Mutations in a minibinder against a Bacteroidota plasmid stabilization system protein

The target was a plasmid stabilization system protein from Bacteroidota, or possibly one domain of it.

Target sequence: MTKKIIWSPDAESDFATILEYLELKWGNRITSRFINKVDDSIELILEDPKIFPLINEEMQIRKSVITKQNTLFYRENEDKIEIVRLFDTRQDPKKLIFEKKE

Starting binder: MKPFSEYAREFYRENGGRLLIIVALADSYSDPEVQEVMREVYEELRRRSGGRIDPVALLSELDRRVREFEERRRQ

A model of the two together, with the target as the first chain:
């Protein structure tokens, strides 16, 4: 692996919330499929960090649509790729806030 | 004893170069105490499964155990 990929605290919380919801409502099989979709996106980002569209030039945030309801937001810096949010698009758009640093 | 971040890389290789999400999660925690909690979870699940760990179970249990650990040490 050429760069490390890490989760921001917000992204980790986002992910955990989605997993809990999916497992409760839809069971293990659907939850596993979601994990694989996120994993596929992470693999693509590792191979080419610029593969997905830039949506915030100032903060250098790109987005990868995982499902119709869930979008992964990330950014690249010199030594790592940071997953900054995993947002459920059914939520209020005003809750989509990107932290500049941790 | 090696940190969970090394076990995560072994898991990745054992799964045919899949589940990079586990490696990324391991790399997100540099705290040795958190790494030890994560290692304990991995070893418990590996022992129960006979070597093939369900990724849903791993991610769920890692999240639960790390949150519990962090809550306890805030006291």
């Amino acid at each position: 692996m050429t760069k490390k990929i890490i989760w921001s605290p917000d992204a980790e919380s986002d992910f955990a919330t989605i997993l809990e919801y999916l497992e409760l409502k839809w069971g293990n099989r659907i939850t596993s499929r979601f994990i694989n979709k996120v994993d596929d996106s992470i693999e693509l980002i590792l191979e080419d960090p610029k593969i997905f569209p830039l949506i915030n030039e100032e903060m250098q945030i790109r987005k990868s649509v995982i499902t119709k309801q869930n979008t992964l937001f990330y950014r690249e810096n010199e030594d790592k790729i940071e997953i900054v949010r995993l947002f459920d698009t059914r939520q209020d758009p005003k809750k989509l806030i990107f932290e500049k640093k941790e | 004893m090696k940190p969970f971040s090394e076990y995560a890389r072994e898991f990745y290789r054992e799964n045919g170069g899949r589940l990079l999400i586990i490696v990324a999660l391991a790399d997100s925690y540099s705290d040795p105490e958190v790494q030890e909690v994560m290692r304990e979870v991995y070893e418990e699940l590996r022992r129960r499964s006979g070597g093939r760990i369900d990724p849903v179970a791993l991610l769920s249990e890692l999240d639960r155990r790390v949150r519990e650990f962090e809550e306890r040490r805030r006291q």

Every verdict on binding came from a computed assessment of a predicted structure, and nothing was measured.

Round 1 tested Ser28Gly in the binder's second helix, where the serine lay against target Trp7 and hydrogen-bonded to its backbone. The variant ranked far worse than the starting design, which remained the incumbent. No reliable complex was predicted. Glycine lacks the hydroxyl needed for that bond and also tends to loosen helices, so either effect may have contributed.

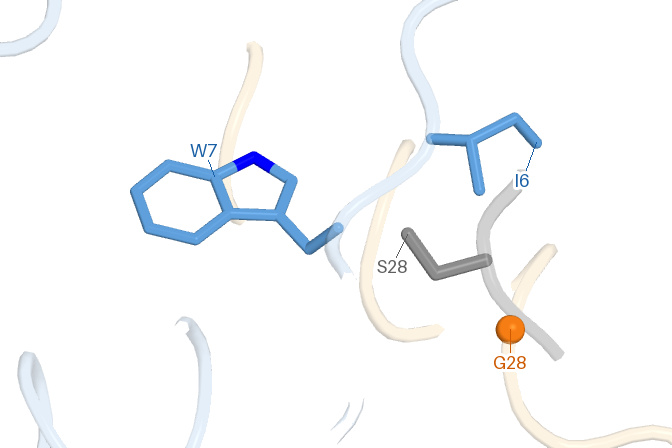
Ser28Gly beside target Ile6 and Trp7, with the old side chain in gray, the new one in orange and target residues in blue. The close-ups each come from a single predicted structure, whose polar contacts are dashed; a bond that most other predictions lack is treated as absent in the text.

Round 2 made Val56Gln in the fourth helix, replacing a valine nestled among target Asn28, Thr31, Ser32 and Ile35. This mutation was expected to hurt greatly. The binder could not be placed with confidence, perhaps because a long, polar side chain fitted poorly where a compact one had rested against the target helix.

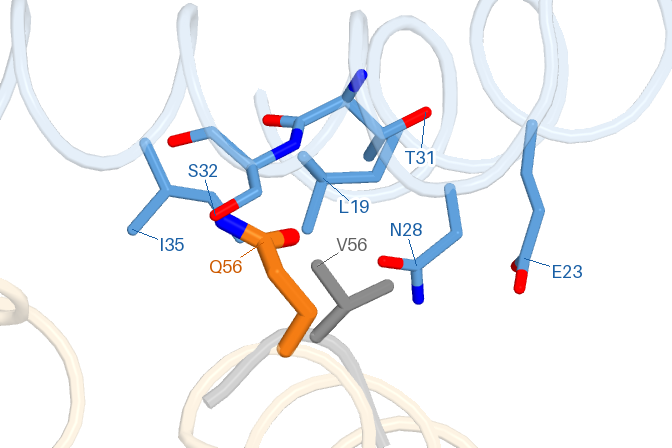
Val56Gln laid onto the incumbent's pose, near target Asn28, Thr31, Ser32 and Ile35.

In round 3, Arg18Pro replaced a binder loop residue that formed salt bridges with target Asp39, Asp40 and Glu43. The result ranked far worse, and its binding mode was uncertain. Proline removed the positive charge facing this acidic patch. It may also have distorted the adjoining stretch, where binder residues 19 to 21 made backbone hydrogen bonds to target Asp39.

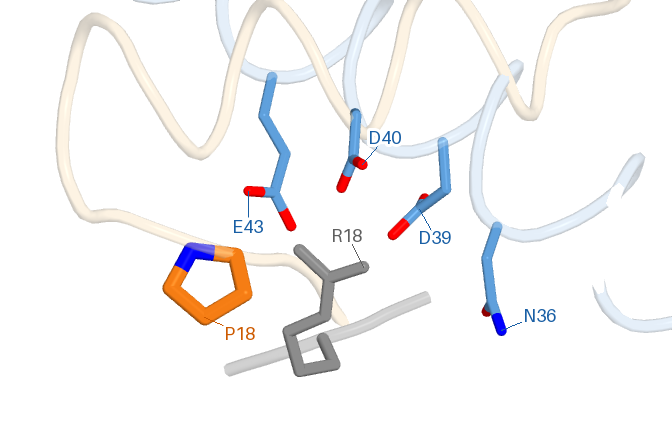
Arg18Pro laid onto the incumbent's pose, with target Asp39, Asp40 and Glu43.

Round 4 combined Ala24Glu + Asp27Pro in the second helix, where the alanine touched target Ile5 and the aspartate touched target Lys4. The pair ranked far below the incumbent and gave no dependable docked structure. A charge beside a nonpolar isoleucine and a proline within a helix were both plausible causes, but their effects could not be separated.

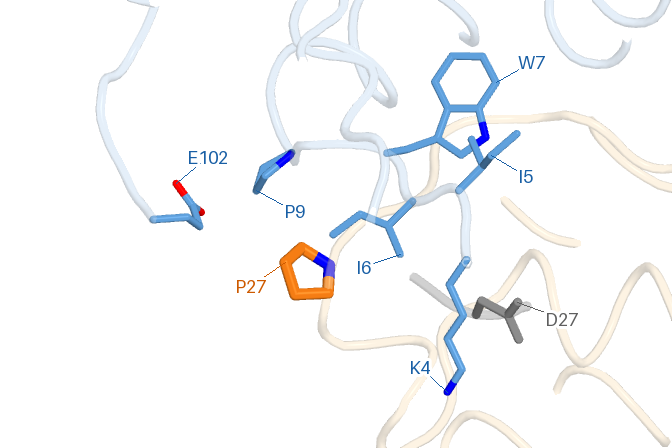
Asp27Pro superposed on the incumbent's pose, near target Lys4, Ile5, Ile6 and Trp7.

Round 5 introduced Tyr12His in the first helix, whose tyrosine rested on target Met1. The ranking fell sharply, and the model did not settle on a placement. The smaller, more polar histidine may have covered the methionine less well or given less support to the binder's own fold.

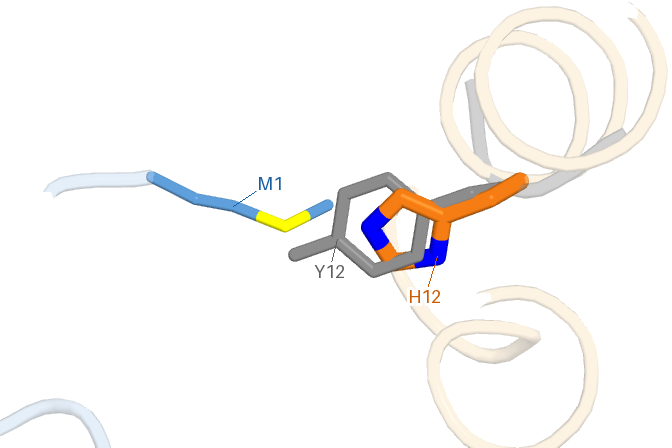
Tyr12His superposed on the incumbent's pose, beside target Met1.

Round 6 tried Gly17Glu at a binder loop position that only grazed target Glu43. It ranked far worse, with no trustworthy complex to inspect. An added carboxylate could have been repelled by the acidic surface nearby, or the loop may have needed a backbone shape that glycine adopts more readily.

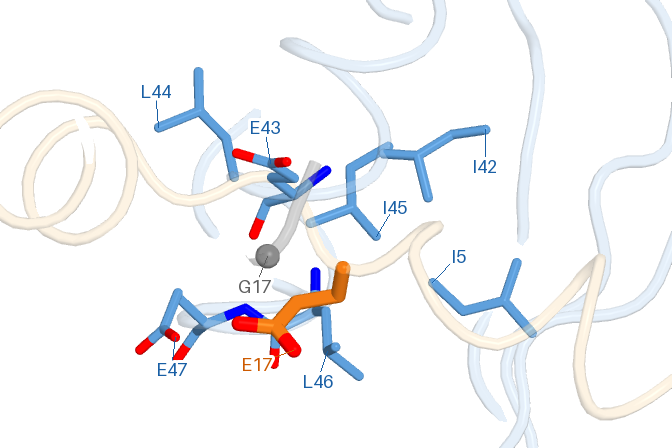
Gly17Glu laid onto the incumbent's pose, near target Ile42, Glu43, Leu46 and Glu47.

In round 7, Asp27Tyr changed the second-helix aspartate that lay against target Lys4. The mutation was expected to hurt, and the binder's position was again uncertain. One possible reason was that a short acidic side chain suited the neighboring lysine better than a bulky neutral ring did.

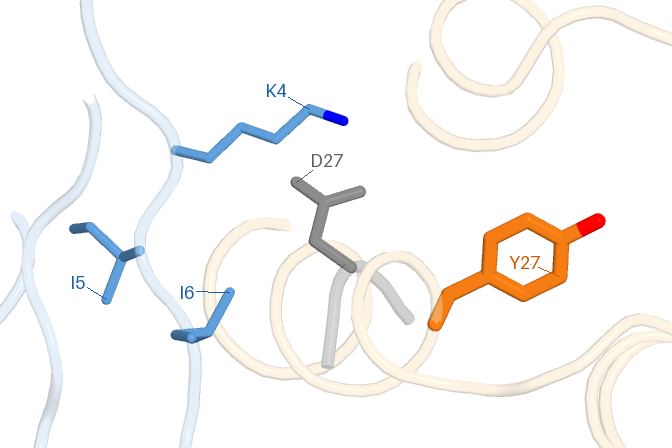
Asp27Tyr overlaid on the incumbent's pose, with target Lys4, Ile5 and Ile6.

Round 8 paired Tyr12Leu + Ser28Val, replacing the tyrosine on target Met1 and the serine bonded to the backbone of target Trp7. This variant ranked far worse and yielded no reliable arrangement of the two proteins. Valine, like glycine, has no hydroxyl, but both positions had already proved sensitive, so neither mutation could be blamed alone.

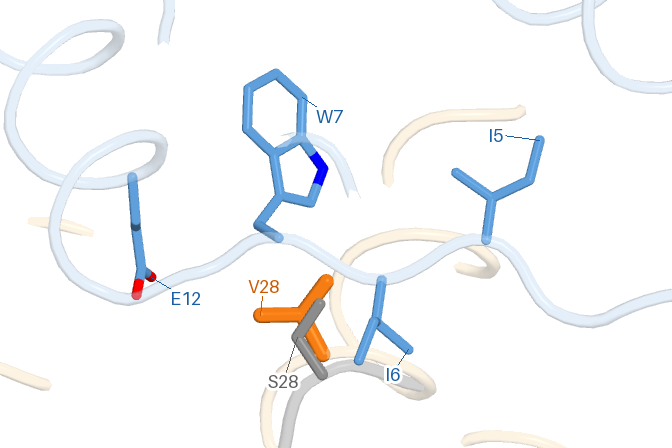
Ser28Val overlaid on the incumbent's pose, near target Ile6, Trp7 and Glu12.

Round 9 tested Ser60Leu in the fourth helix, where the serine scarcely reached target Glu23. The variant ranked far better and became the incumbent. The leucine lay across target Leu19, Glu20 and Glu23, while binder Ile21 gained packing against target Asp39 and binder Leu25 against target Trp7. The larger nonpolar side chain probably filled unused space, covering the target leucine and the hydrocarbon portions of the glutamates.

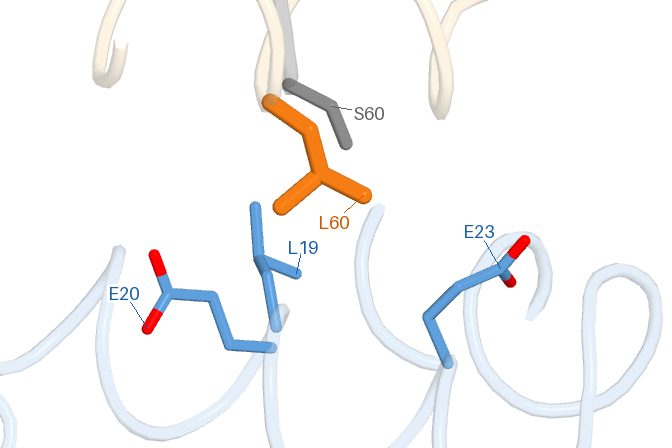
Ser60Leu with target Leu19, Glu20 and Glu23.

Round 10 made Val56Leu, at a valine that in the new incumbent contacted target Thr31, Ser32 and Ile35. It ranked far worse. The leucine reached target Asn28 but left Ser32, and the hydrogen bond from binder Asp54 to target Asn28 disappeared. Binder Leu59 and Leu60 also lost contact with target Leu19 and Glu20, respectively. Taken with Val56Gln, this suggested that a longer side chain, polar or not, displaced its neighbors.

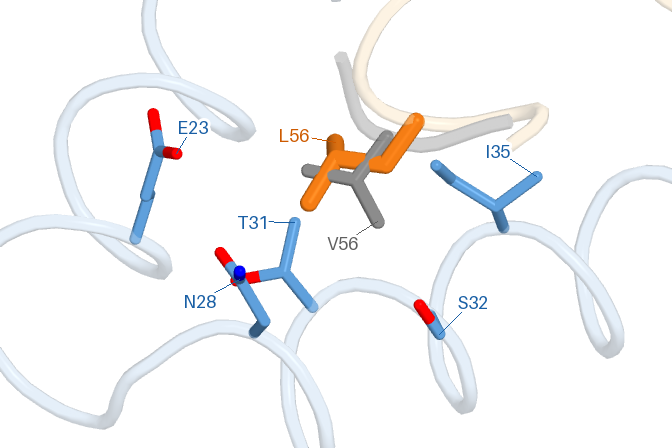
Val56Leu among target Asn28, Thr31, Ser32 and Ile35.

Round 11 combined Asp27Glu + Leu59Val. The aspartate now only skimmed target Lys4, Ile5 and Ile6, whereas the fourth-helix leucine sat against target Phe15, Leu19 and Ile35. Together the mutations were expected to hurt. Binder Glu27 stayed peripheral, Val59 no longer reached target Ile35, and binder Leu60 exchanged target Glu23 for Ala16. Poorer filling of the hydrophobic patch seemed the likelier cause, although it was not isolated.

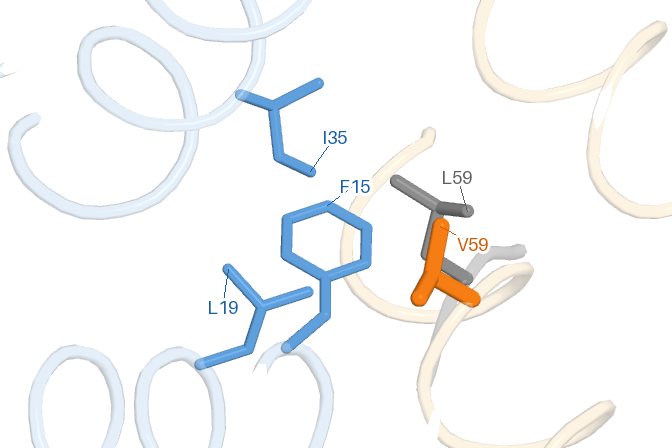
Leu59Val facing target Phe15, Leu19 and Ile35.

In round 12, Leu60Gln replaced the leucine spanning target Leu19, Glu20 and Glu23. The design ranked worse. Glutamine made only glancing contact with the same residues, suggesting that the advantage of leucine over serine came from nonpolar bulk more than from length.

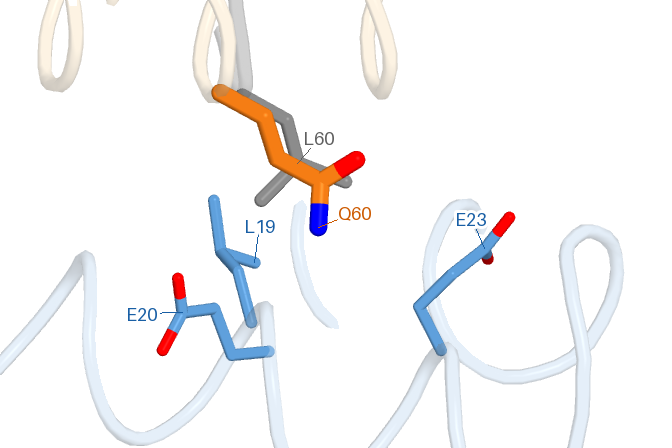
Leu60Gln beside target Leu19, Glu20 and Glu23.

Round 13 tried Leu59Val + Leu60Lys, altering adjacent leucines that together covered target Phe15, Leu19, Glu20, Glu23 and Ile35. This pair ranked below the incumbent. The valine again fell short of target Ile35, while the lysine kept contact with target Leu19 and formed a salt bridge with Glu23. Binder Asp63 also ceased to lie near the like-charged target Glu20. These electrostatic gains apparently did not repay the lost packing.

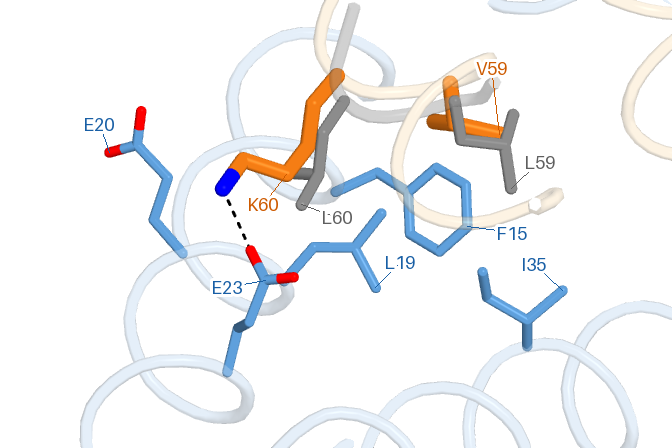
Leu59Val + Leu60Lys with target Phe15, Leu19, Glu20, Glu23 and Ile35.

Round 14 introduced Leu20Lys in the second helix. The leucine touched target Ile42, Glu43 and Leu46 and made a backbone hydrogen bond to target Asp39. The substitution was expected to hurt. Lysine preserved that bond and the Leu46 contact but lost Ile42 and Glu43, and binder Ile21 stopped packing against target Asp39. Despite the acidic residues nearby, the site appeared to prefer a hydrophobic side chain.

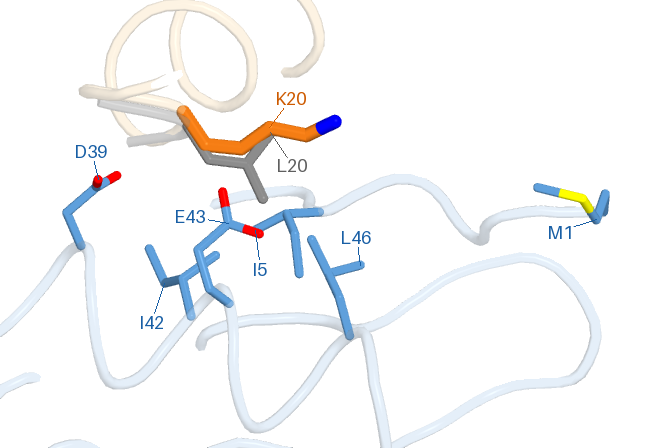
Leu20Lys near target Asp39, Ile42, Glu43 and Leu46.

Round 15 tested Arg18Thr, at a loop arginine that in this incumbent only brushed target Asp39 and Glu43. The variant ranked worse. Threonine retained a marginal contact with Asp39, binder Ile21 shifted from target Ile42 to Ile35, and binder Leu60 lost target Glu23. As with proline, the missing positive charge may have mattered, since attraction to an acidic patch does not require a close salt bridge.

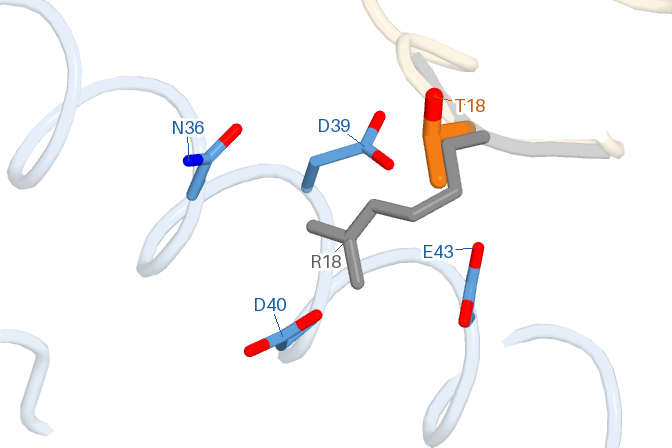
Arg18Thr with target Asn36, Asp39, Asp40 and Glu43.

Round 16 paired Ser28Ala + Arg67Glu. The serine was hydrogen-bonded to the backbone of target Trp7, and the fourth-helix arginine lightly touched target Ala16. The combination ranked far worse and could not be docked convincingly. Loss of the hydroxyl would fit the other replacements of binder Ser28, but the charge reversal near an acidic target face could also have been responsible.

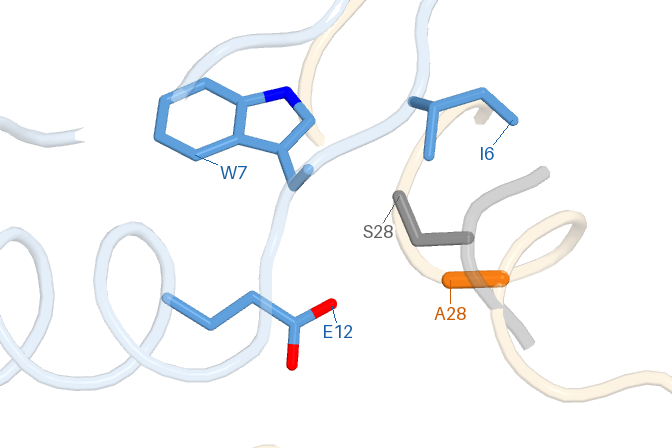
Ser28Ala beside target Ile6, Trp7 and Glu12.

Round 17 made Ile21Val + Leu25Val in the second helix. The isoleucine contacted target Trp7, Phe15, Val38, Asp39 and Ile42, and the leucine contacted target Trp7 and Glu12. The variant ranked better, and both mutations were carried forward. Binder Val21 kept the backbone hydrogen bond to target Asp39 and lost only Phe15, while binder Val25 retained target Trp7 but left Glu12. The contacts did not explain the improvement, and neither mutation was tested alone.

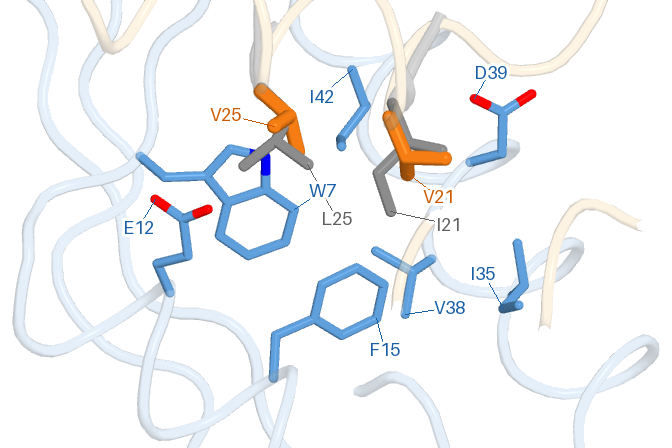
Ile21Val + Leu25Val among target Trp7, Glu12, Phe15, Val38, Asp39 and Ile42.

In round 18, Leu19Tyr changed a binder loop residue that engaged target Asp39 through a backbone hydrogen bond. This mutation was expected to help and was kept. The tyrosine maintained the bond and added packing against target Ile35, while binder Val21 came into contact with target Phe15. The aromatic ring probably extended coverage of the hydrophobic patch without disturbing the loop's anchor.

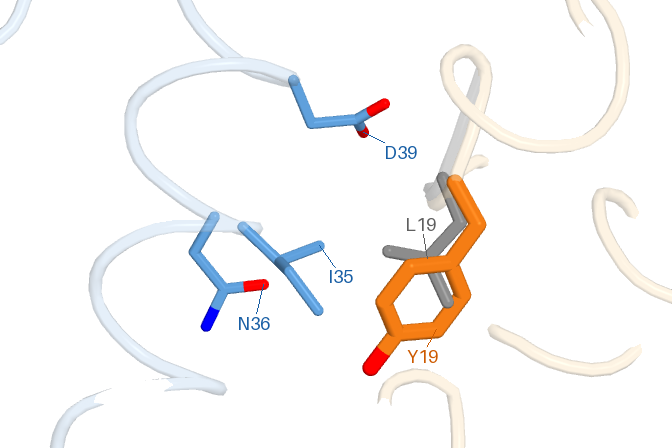
Binder Leu19Tyr with target Ile35, Asn36 and Asp39.

The best design overall carried Leu19Tyr + Ile21Val + Leu25Val + Ser60Leu. It ranked far better than the start, and its interface was predicted with confidence.

Final binder: MKPFSEYAREFYRENGGRYLVIVAVADSYSDPEVQEVMREVYEELRRRSGGRIDPVALLLELDRRVREFEERRRQ

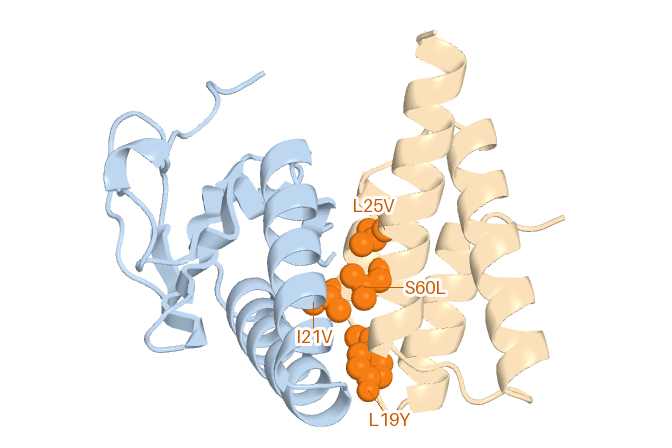
The final complex, with the target in pale blue, the binder in pale orange and side chains that differ from the start as orange spheres.

Overall, the predictions favored nonpolar side chains of well-matched size over target Trp7, Phe15, Leu19, Ile35 and Ile42. In the binder's fourth helix, this meant a compact valine at 56 and leucines at 59 and 60. In the second helix and preceding loop, it meant tyrosine at 19, leucine at 20 and, judged as a pair, valines at 21 and 25, with alanine retained at 24. Hydrogen bonds framed this packing, running from the binder backbone at 19 to 21 to target Asp39, from binder Ser28 to the backbone of target Trp7, and from the unvaried binder Tyr29 and Asp54 to target Glu12 and Asn28, respectively.

At the margins, the predictions favored keeping binder Tyr12, Gly17, Arg18 and Asp27. They disfavored lengthening residue 56, removing the hydroxyl at 28, placing proline at 18, and exchanging the leucines at 20 or 60 for polar side chains, even near acidic target residues. Shortening residue 59 also appeared unfavorable, although it was tried only alongside other mutations.